The surface covered by this nanobody spans a helical stretch, neighboring strands and loops of a type II toxin-antitoxin RelE/ParE family toxin from Peptococcus. It mixes aromatic and aliphatic side chains with several arginines. All structures and binding effects here are computed, so they are plausible guesses rather than measurements.

Target sequence: METVLLDDNRQLAQFLKQQRVSQEVFLQRALVRYRDVVRLHPEKIKTVPGAKHKGAMIFEFKLPFEAYRSFRVAFVRQDRQLRIIFASHEIKKKEFTKALKKTALVD

Starting nanobody: QVQLVESGGGLVRTGGSLRLSCAASGSDVILLVVKWYRQAPGLQREWIATIGTDGEVKYASSVEGRFTGSRENEETVYLYLNNLEPEDTAVYYCEVWLLSDFRRYWGQGTQVTVSS

In silico complex, binder last:
């Protein structure tokens, strides 16, 4: 399976600080969810249409985090590595996509 | 561009065996979940097996015990068809998701014909 990393960027760092979640916990939960989705329901990983990050196609999936909150996570793939670039508590795809496209993360 | 190809079909007598393969071609191709379906003339497409990324296989009751799925490698899976009956005559398809783009692909199908 691919190596999963968090991108070093302000948007993701700020999100994690605001949510009071450590990078380690977030990455572990995202990895577990990603592996489950890929194993059982790969159709739940979607593209972010019309958006690229440094030339790479952007994908996204929902991350149930705790019983009362969920996030949506965006990532890119390169050389068998999955790099998480963005996350938000906005779980509606249209609003998540809009929020992501307003950042400098999108080309 | 990715091409997904089923192969291994043919004409066999009742009681015979075949090995179907589902293989993807292209650069850096990895198969995620693979599902096998079949479609007999005039019938709807029927799910027959799911091969997970971990190699675990689930079967439809109609083929359990006779068919065996396996993952050869990241680019190829097999479906072994044993103790074939005329009712197994169909075009067999694989449906795959690819790691590279998380999109679903179908092959063109491979014909299996079982004679009495």
């Amino acid at each position: 399976m691919e190596t999963v990393l968090l991108d070093d960027n302000r948007q993701l760092a700020q999100f994690l600080k605001q949510q009071r979640v450590s990078q380690e916990v977030f990455l572990q939960r995202a990895l577990v969810r990603y592996r489950d989705v890929v194993r059982l329901h790969p159709e739940k990983i979607k593209t972010v249409p019309g958006a690229k990050h440094k030339g790479a196609m952007i994908f996204e999936f929902k991350l149930p985090f705790e019983a009362y909150r969920s996030f949506r996570v965006a990532f890119v793939r390169q050389d068998r590595q999955l790099r998480i670039i963005f996350a938000s508590h906005e779980i509606k795809k249209k609003e998540f996509t809009k929020a992501l496209k307003k950042t400098a993360l999108v080309d | 561009q990715v091409q997904l190809v089923e192969s291994g079909g043919g004409l066999v007598r009742t009681g015979g065996s075949l090995r179907l393969s589902c293989a993807a071609s292209g650069s850096d191709v990895i198969l995620l979940v693979v599902k096998w379906y079949r479609q007999a003339p005039g019938l709807q497409r029927e799910w027959i097996a799911t091969i997970g990324t971990d190699g675990e296989v689930k079967y439809a009751s109609s083929v359990e015990g006779r068919f065996t799925g396996s993952r050869e490698n990241e680019e190829t899976v097999y479906l072994y068809l044993n103790n074939l009956e005329p009712e197994d005559t169909a075009v067999y398809y694989c449906e795959v998701w690819l790691l590279s783009d998380f999109r679903r692909y179908w092959g063109q199908g491979t014909q299996v014909t079982v004679s009495s």

Numbering is sequential along each chain and follows no antibody scheme. Substituted residues belong to the binder, and the partners they touch belong to the target. Each candidate is made from, and compared with, the reference, the best design so far.

The first candidate changes Phe102 to Tyr in CDR3, where the ring lies against target Tyr34, Ile45, Phe59, Phe75 and Arg77. The substitution appears detrimental to predicted binding. No reliable placement emerges; the added hydroxyl may be hard to accommodate in the loop as it stands.

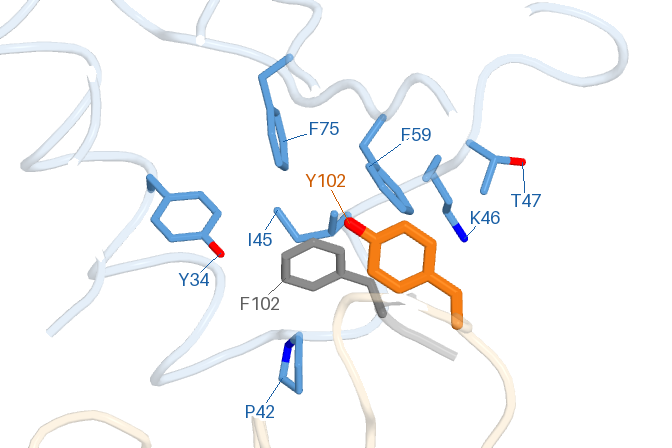
Phe102 to Tyr, with the old side chain gray, the new one orange, and target residues including Tyr34, Phe59 and Phe75 blue. The close-ups each come from a single predicted structure, whose polar contacts are dashed; the text counts only contacts that most of the models share.

Ser100 to Ala and Arg103 to His alter CDR3 residues that only graze the target, the serine at Phe59 and Arg77, the arginine at Thr47. The pair merits a look because it impairs modelled binding. The complex is uncertain, and such faint contacts do not explain the loss.

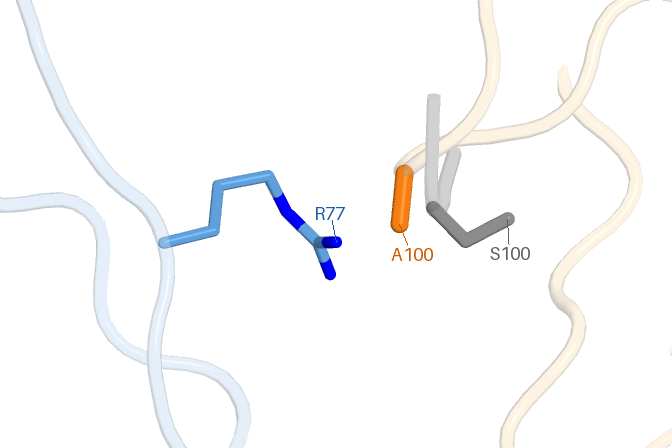
Ser100 to Ala beside target Arg77, overlaid on the reference pose.

Ile30 to Arg replaces a CDR1 residue resting on target Arg80. What it does, in essence, is reduce predicted binding. No dependable geometry results, though repulsion between the arginines may contribute in this background.

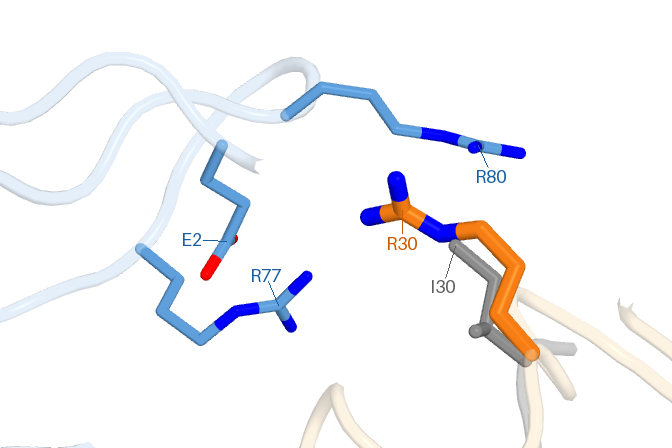
Ile30 to Arg near target Glu2, Arg77 and Arg80, overlaid on the reference pose.

Leu99 to Trp, Ser100 to Lys and Phe102 to Tyr come together in CDR3. Leu99 touches target Glu2 and Arg77, with a backbone hydrogen bond to the latter; Ser100 grazes the surface, and Phe102 sits in the aromatic cluster. Predicted affinity after these substitutions: improved, making this the reference.

Trp99 keeps the backbone bond, hydrogen-bonds to Glu2 and lies against Arg77, Asp79 and Arg80. Lys100 adds a backbone bond to Arg77, Tyr102 retains the ring's packing while hydrogen-bonding to Tyr34 and Arg77, and binder Thr53 reaches Val38. Since Tyr102 alone is unfavorable, its new neighbors may help position the hydroxyl.

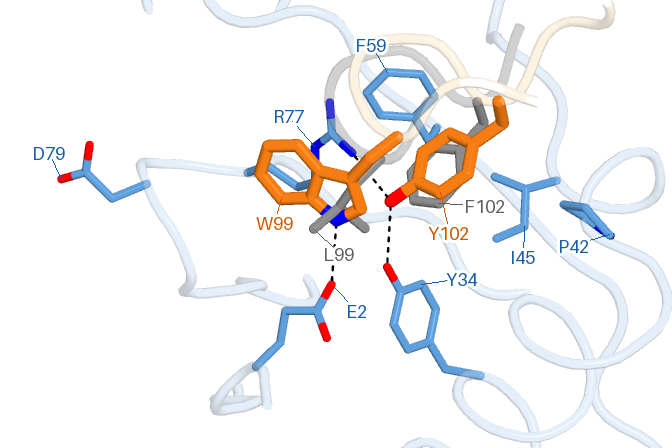
Phe102 to Tyr and Leu99 to Trp with target Glu2, Tyr34, Arg77 and Asp79.

Leu32 to Ile alters a CDR1 contact with target Val38, while Tyr102 to His replaces the ring bonded to Tyr34 and Arg77. The pair appears strongly detrimental to computed binding. The binder has no clear placement, perhaps because the smaller, more polar histidine suits the cluster poorly.

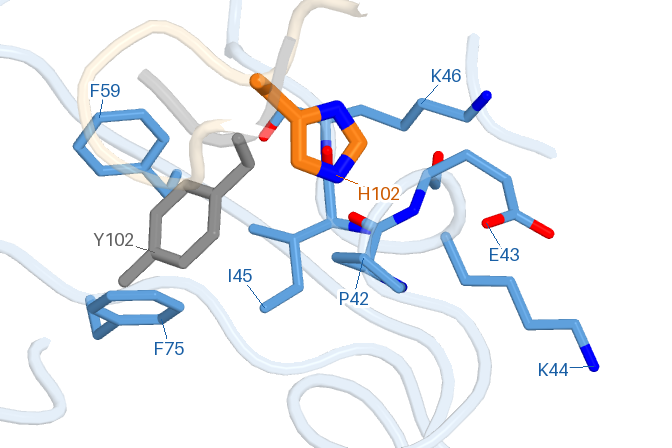
Tyr102 to His near target Ile45, Phe59 and Phe75, overlaid on the reference pose.

Leu31 to Ile, at a CDR1 site without a lasting contact, accompanies Trp97 to Phe and Trp99 to Phe in CDR3. Trp97 covers target Pro42 and Glu43, and Trp99 lies along Arg77, Asp79 and Arg80. The set is notable because it severely impairs predicted binding. New contacts are unresolved, but phenylalanine offers less surface and lacks the indole's hydrogen-bond donor.

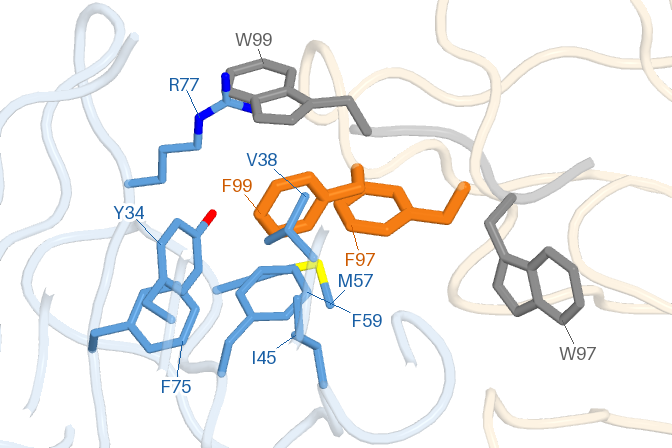
Trp99 to Phe and Trp97 to Phe with target Tyr34, Phe59 and Arg77.

Glu56 to Trp, Lys100 to Trp and Tyr102 to Trp affect, respectively, a light CDR2 contact with target Arg39, a backbone bond to Arg77 and the ring in the cluster. Their basic effect is to reduce expected binding sharply. No trustworthy complex forms in the model, possibly because of the combined bulk.

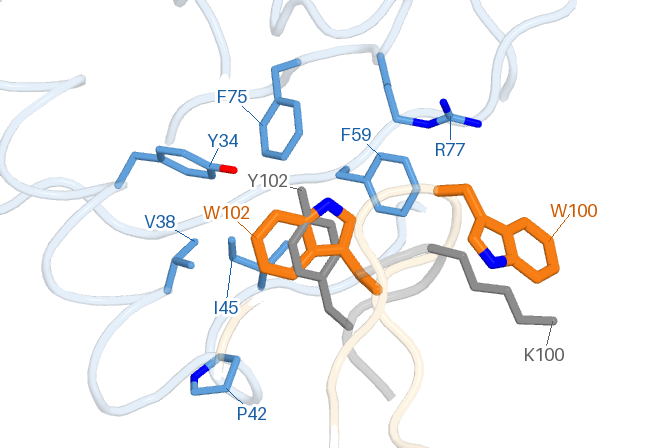
Tyr102 to Trp and Lys100 to Trp with target Tyr34, Phe75 and Arg77.

Thr53 to Val changes a CDR2 residue lying on target Val38 and Arg39. With it come Trp97 to Tyr, over Pro42 and Glu43, and Asp101 to Arg, at the fringe of Phe59 and Arg77. Modelled affinity afterward: greatly reduced. The arrangement is uncertain, and the lost hydroxyl, smaller ring and reversed charge cannot be separated.

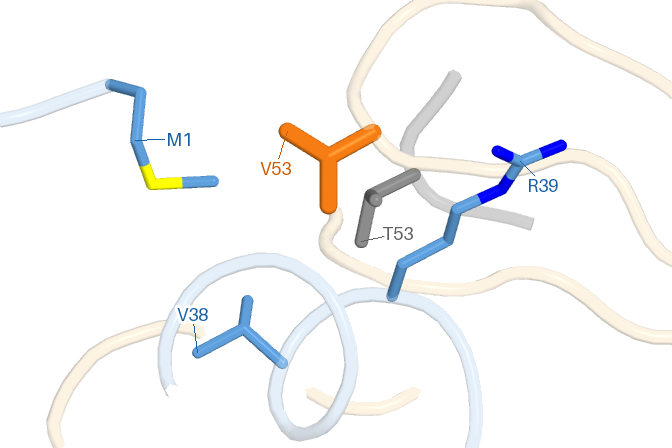
Thr53 to Val beside target Val38 and Arg39.

Ile30 to Arg now joins Gly52 to Asp and Asp54 to Tyr in CDR2. Ile30 brushes target Arg80, Gly52 brushes Arg39, and Asp54 rests against Arg39. The combination appears beneficial to predicted binding and becomes the reference.

Asp52 forms a salt bridge with Arg39 and touches Leu40, while Tyr54 lies on Arg39. Arg30 meets Arg80 despite the positive charge there and on Arg77. Binder Thr53 loses Val38, and Trp99 its bond to Glu2. The CDR2 changes plausibly supply the gain, given that Arg30 alone is unfavorable in the starting design.

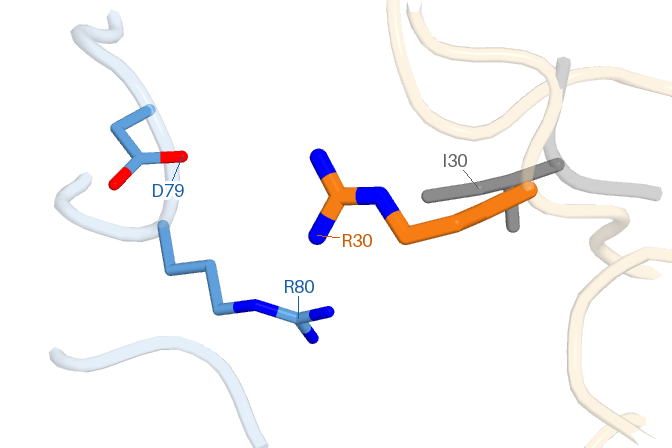
Ile30 to Arg beside target Asp79 and Arg80.

Arg30 to Lys changes that contact with target Arg80, and Leu32 to Phe enlarges a residue skimming Val38 and Pro42. The pair is of interest because it scarcely moves computed binding, so the reference stands. Phe32 settles on Val38 and Pro42, binder Thr53 bonds to the Val38 backbone, Tyr102 leaves Val38, and Lys30 has no stable partner. Gains and losses may cancel.

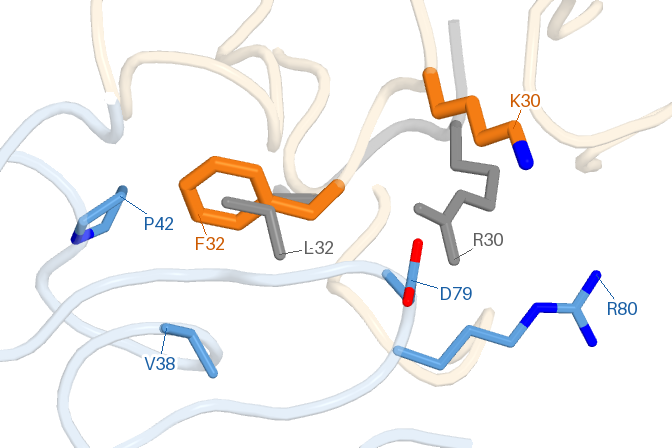
Arg30 to Lys and Leu32 to Phe with target Val38, Pro42 and Arg80.

Arg30 to Asn, Tyr54 to Lys and Tyr102 to Val replace residues on target Arg80, Arg39 and the aromatic cluster, respectively. What they do is cut predicted binding steeply. The pose is indeterminate; valine probably cannot fill the ring's space, though it is not tested alone.

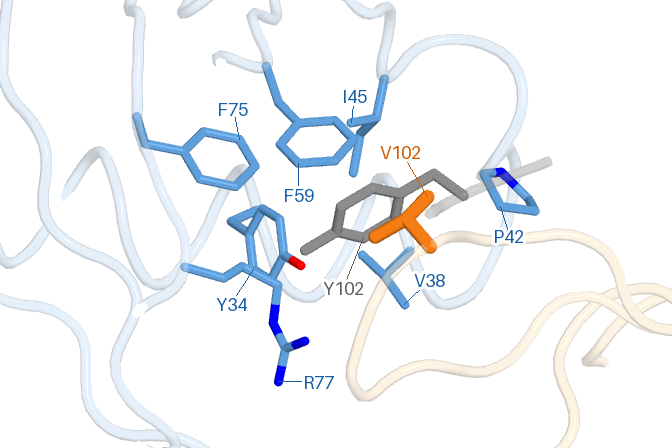
Tyr102 to Val among target Tyr34, Ile45, Phe59 and Phe75.

Asp52 to Lys reverses the charge of the residue that bridges to target Arg39 and touches Leu40. Expected affinity after the substitution: improved, and it is carried forward.

Lys52 lies against both residues despite the like charge of Arg39. Binder Thr53 gains hydrogen bonds to the backbones of Val38 and Arg39, and Tyr54 bonds to Glu2, while Arg30 loses its packing against Arg80 and Tyr102 against Arg77. Better seating of CDR2 seems to outweigh the salt bridge.

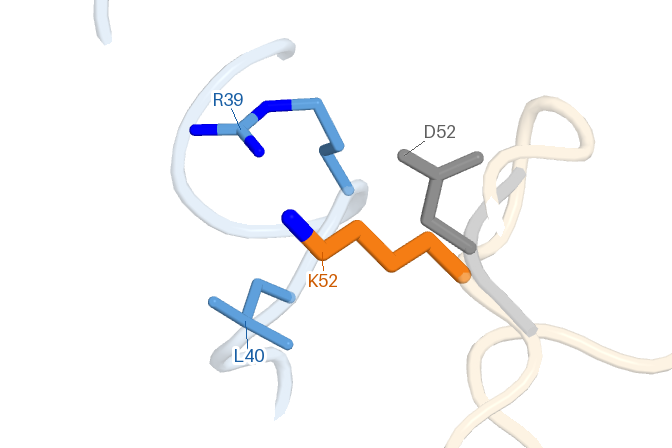
Asp52 to Lys beside target Arg39 and Leu40.

Asp28 to Tyr and Arg30 to Gln alter CDR1 near target Arg77, while Thr53 to Glu replaces the residue bonded to the Val38 and Arg39 backbones. The set appears highly detrimental to modelled binding. Its contacts cannot be assigned, but a long, charged glutamate may fit badly so close to the helix.

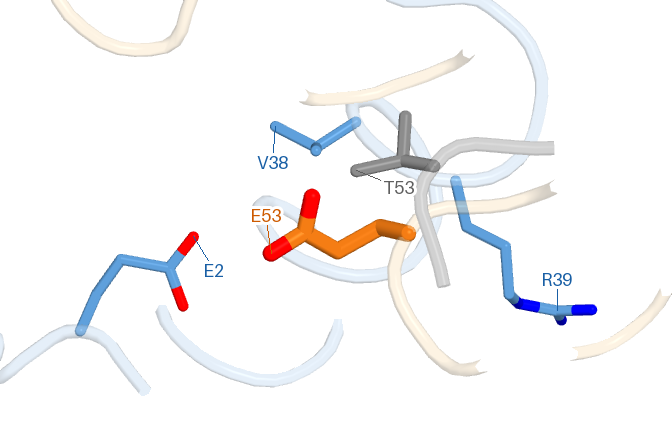
Thr53 to Glu near target Glu2, Val38 and Arg39.

Tyr102 to Asp exchanges the ring that bonds to target Tyr34 and Arg77 and contacts Val38, Ile45, Phe59 and Phe75. It deserves attention because, alone, it greatly impairs predicted binding. No convincing pose remains, and a short carboxylate presumably both forfeits packing and is costly to bury among nonpolar groups.

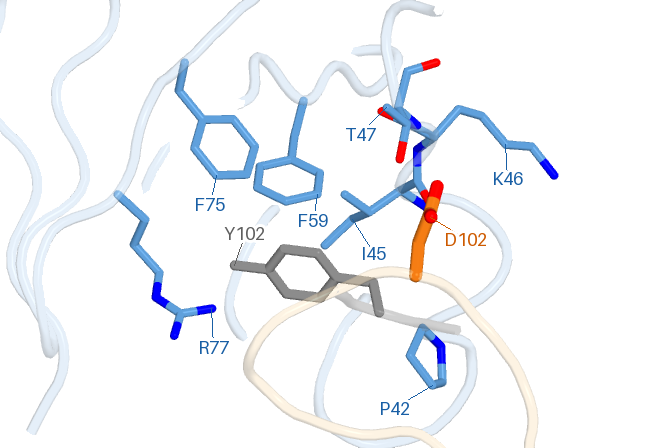
Tyr102 to Asp near target Ile45, Phe59 and Phe75, overlaid on the reference pose.

Val33 to Leu lengthens a CDR1 residue on target Leu40 and Pro42, and Lys52 to Thr shortens one on Arg39 and Leu40. What the pair does is boost computed binding, giving a new reference. Both keep their partners. Binder Thr53, Tyr54 and Trp99 gain packing against Val38, Glu2 and Asp79, respectively, although Trp99 leaves Glu2. A closer fit may help, as may reduced repulsion: position 52 is neutral, and binder Arg30 no longer approaches Arg77.

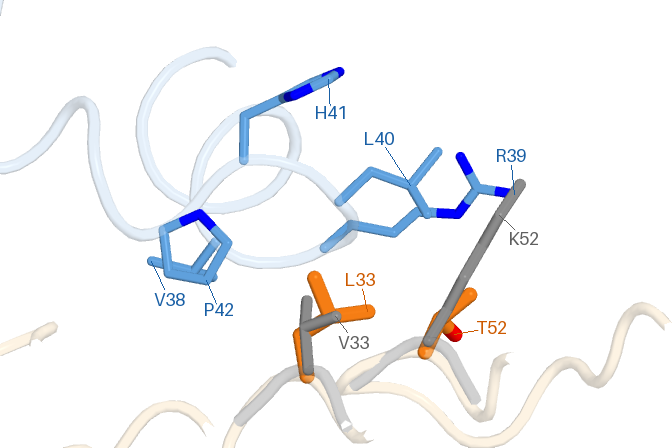
Val33 to Leu and Lys52 to Thr with target Arg39, Leu40 and Pro42.

Arg30 to Ser removes a positive charge near target Arg80. Predicted affinity after the change: essentially the same, and the reference is kept. Ser30 just brushes Arg80, binder Trp99 trades packing on Arg77 and Asp79 for Glu2, Tyr34 and Arg80, and Lys100 loses its backbone bond. These shifts may offset any electrostatic relief.

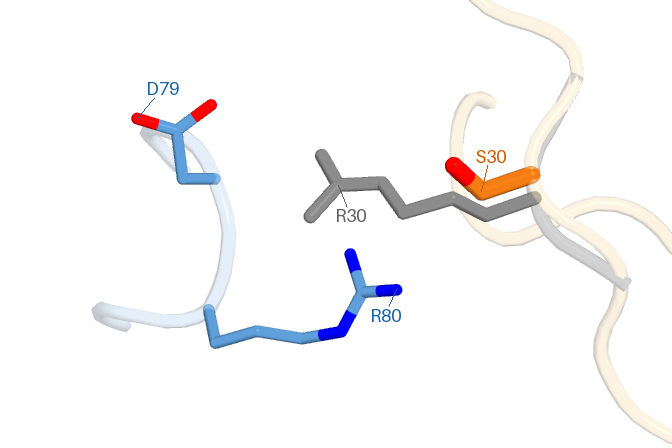
Arg30 to Ser beside target Asp79 and Arg80.

Thr53 to Tyr, Tyr54 to Gln and Tyr102 to Trp are made together. Thr53 bonds to the target's helix backbone, Tyr54 spans Glu2, Arg35, Val38 and Arg39, and Tyr102 occupies the cluster. The combination appears very damaging to expected binding. Without a settled structure, crowding at 53 or 102 and lost ring packing at 54 all remain possible causes.

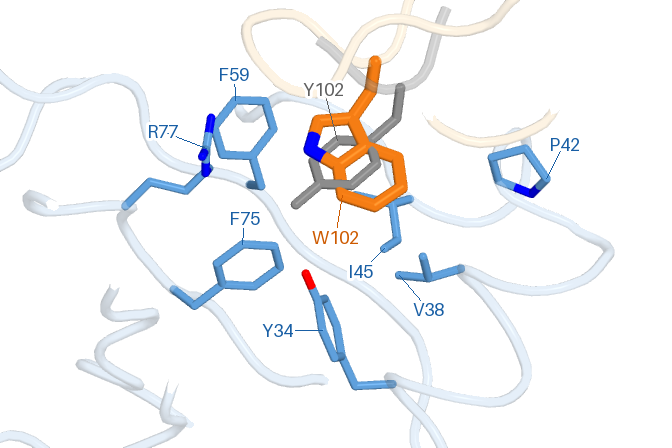
Tyr102 to Trp among target Tyr34, Phe59, Phe75 and Arg77.

Leu33 to Tyr enlarges the residue on target Leu40 and Pro42, while Tyr102 to Ser takes the ring out of the cluster. The pair is instructive because it badly weakens modelled binding. Placement is unreliable; the missing ring is a likely cause, though Tyr33 may contribute.

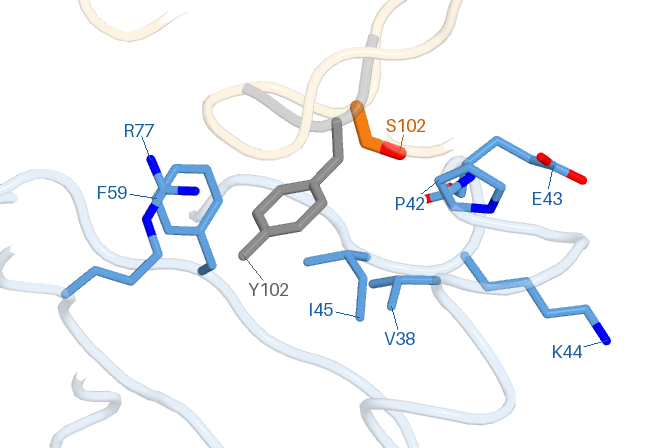
Tyr102 to Ser near target Ile45, Phe59 and Arg77, overlaid on the reference pose.

Leu33 to Gly removes the side chain on target Leu40 and Pro42, and Glu56 to Gln neutralizes a residue now salt-bridged to Arg39. Their net effect is to lower predicted binding drastically. Neither new residue holds a contact, and binder Tyr54 loses Val38. Lost packing and lost charge pairing could both matter.

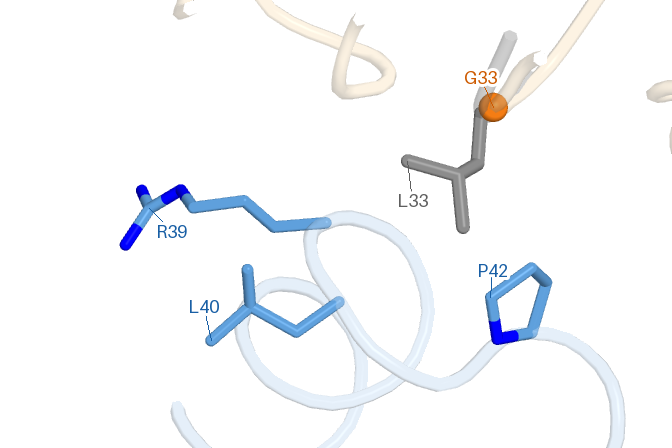
Leu33 to Gly near target Arg39, Leu40 and Pro42.

The best design is the reference established by Val33 to Leu and Lys52 to Thr, which also carries Arg30, Tyr54, Trp99, Lys100 and Tyr102. Its interface is modelled with confidence, and it is predicted to bind far better than the starting nanobody.

Final sequence: QVQLVESGGGLVRTGGSLRLSCAASGSDVRLLLVKWYRQAPGLQREWIATITTYGEVKYASSVEGRFTGSRENEETVYLYLNNLEPEDTAVYYCEVWLWKDYRRYWGQGTQVTVSS

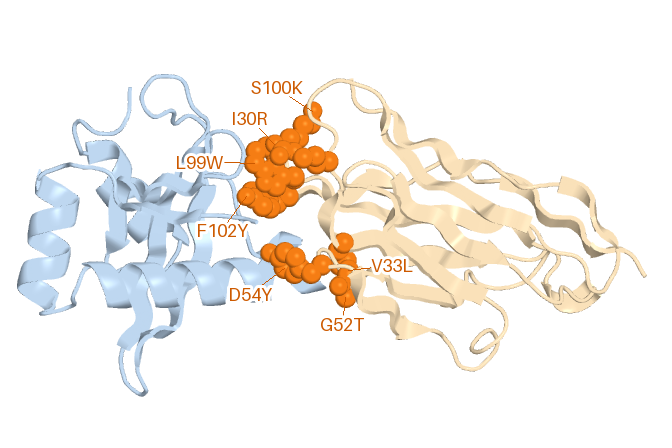
The whole final complex, with the target pale blue, the binder pale orange and side chains that differ from the start as orange spheres.

In CDR3, the predictions favor a six-membered aromatic ring at binder position 102, set among target Tyr34, Ile45, Phe59 and Phe75. Tyrosine is favored in company with Trp99 and Lys100, which make backbone hydrogen bonds to target Arg77. Binder Trp97 and nonpolar residues at 32 and 33 cover target Pro42.

Along the target helix, they favor a residue at binder position 52 that packs against Arg39 and Leu40 and need not be acidic, with Thr53 bonding to the backbone, aromatic Tyr54 alongside, and Glu56 pairing with Arg39. Framework Glu74 pairs with target Arg80, while position 30 accepts serine about as well as arginine.

The clearest thing to avoid is aspartate at 102. Candidates with histidine, tryptophan, valine or serine there also fare poorly in prediction, as do those that shrink Trp97 or Trp99, replace Thr53 or Tyr54, or put glycine or tyrosine at 33, although each of these warnings rests on combined substitutions.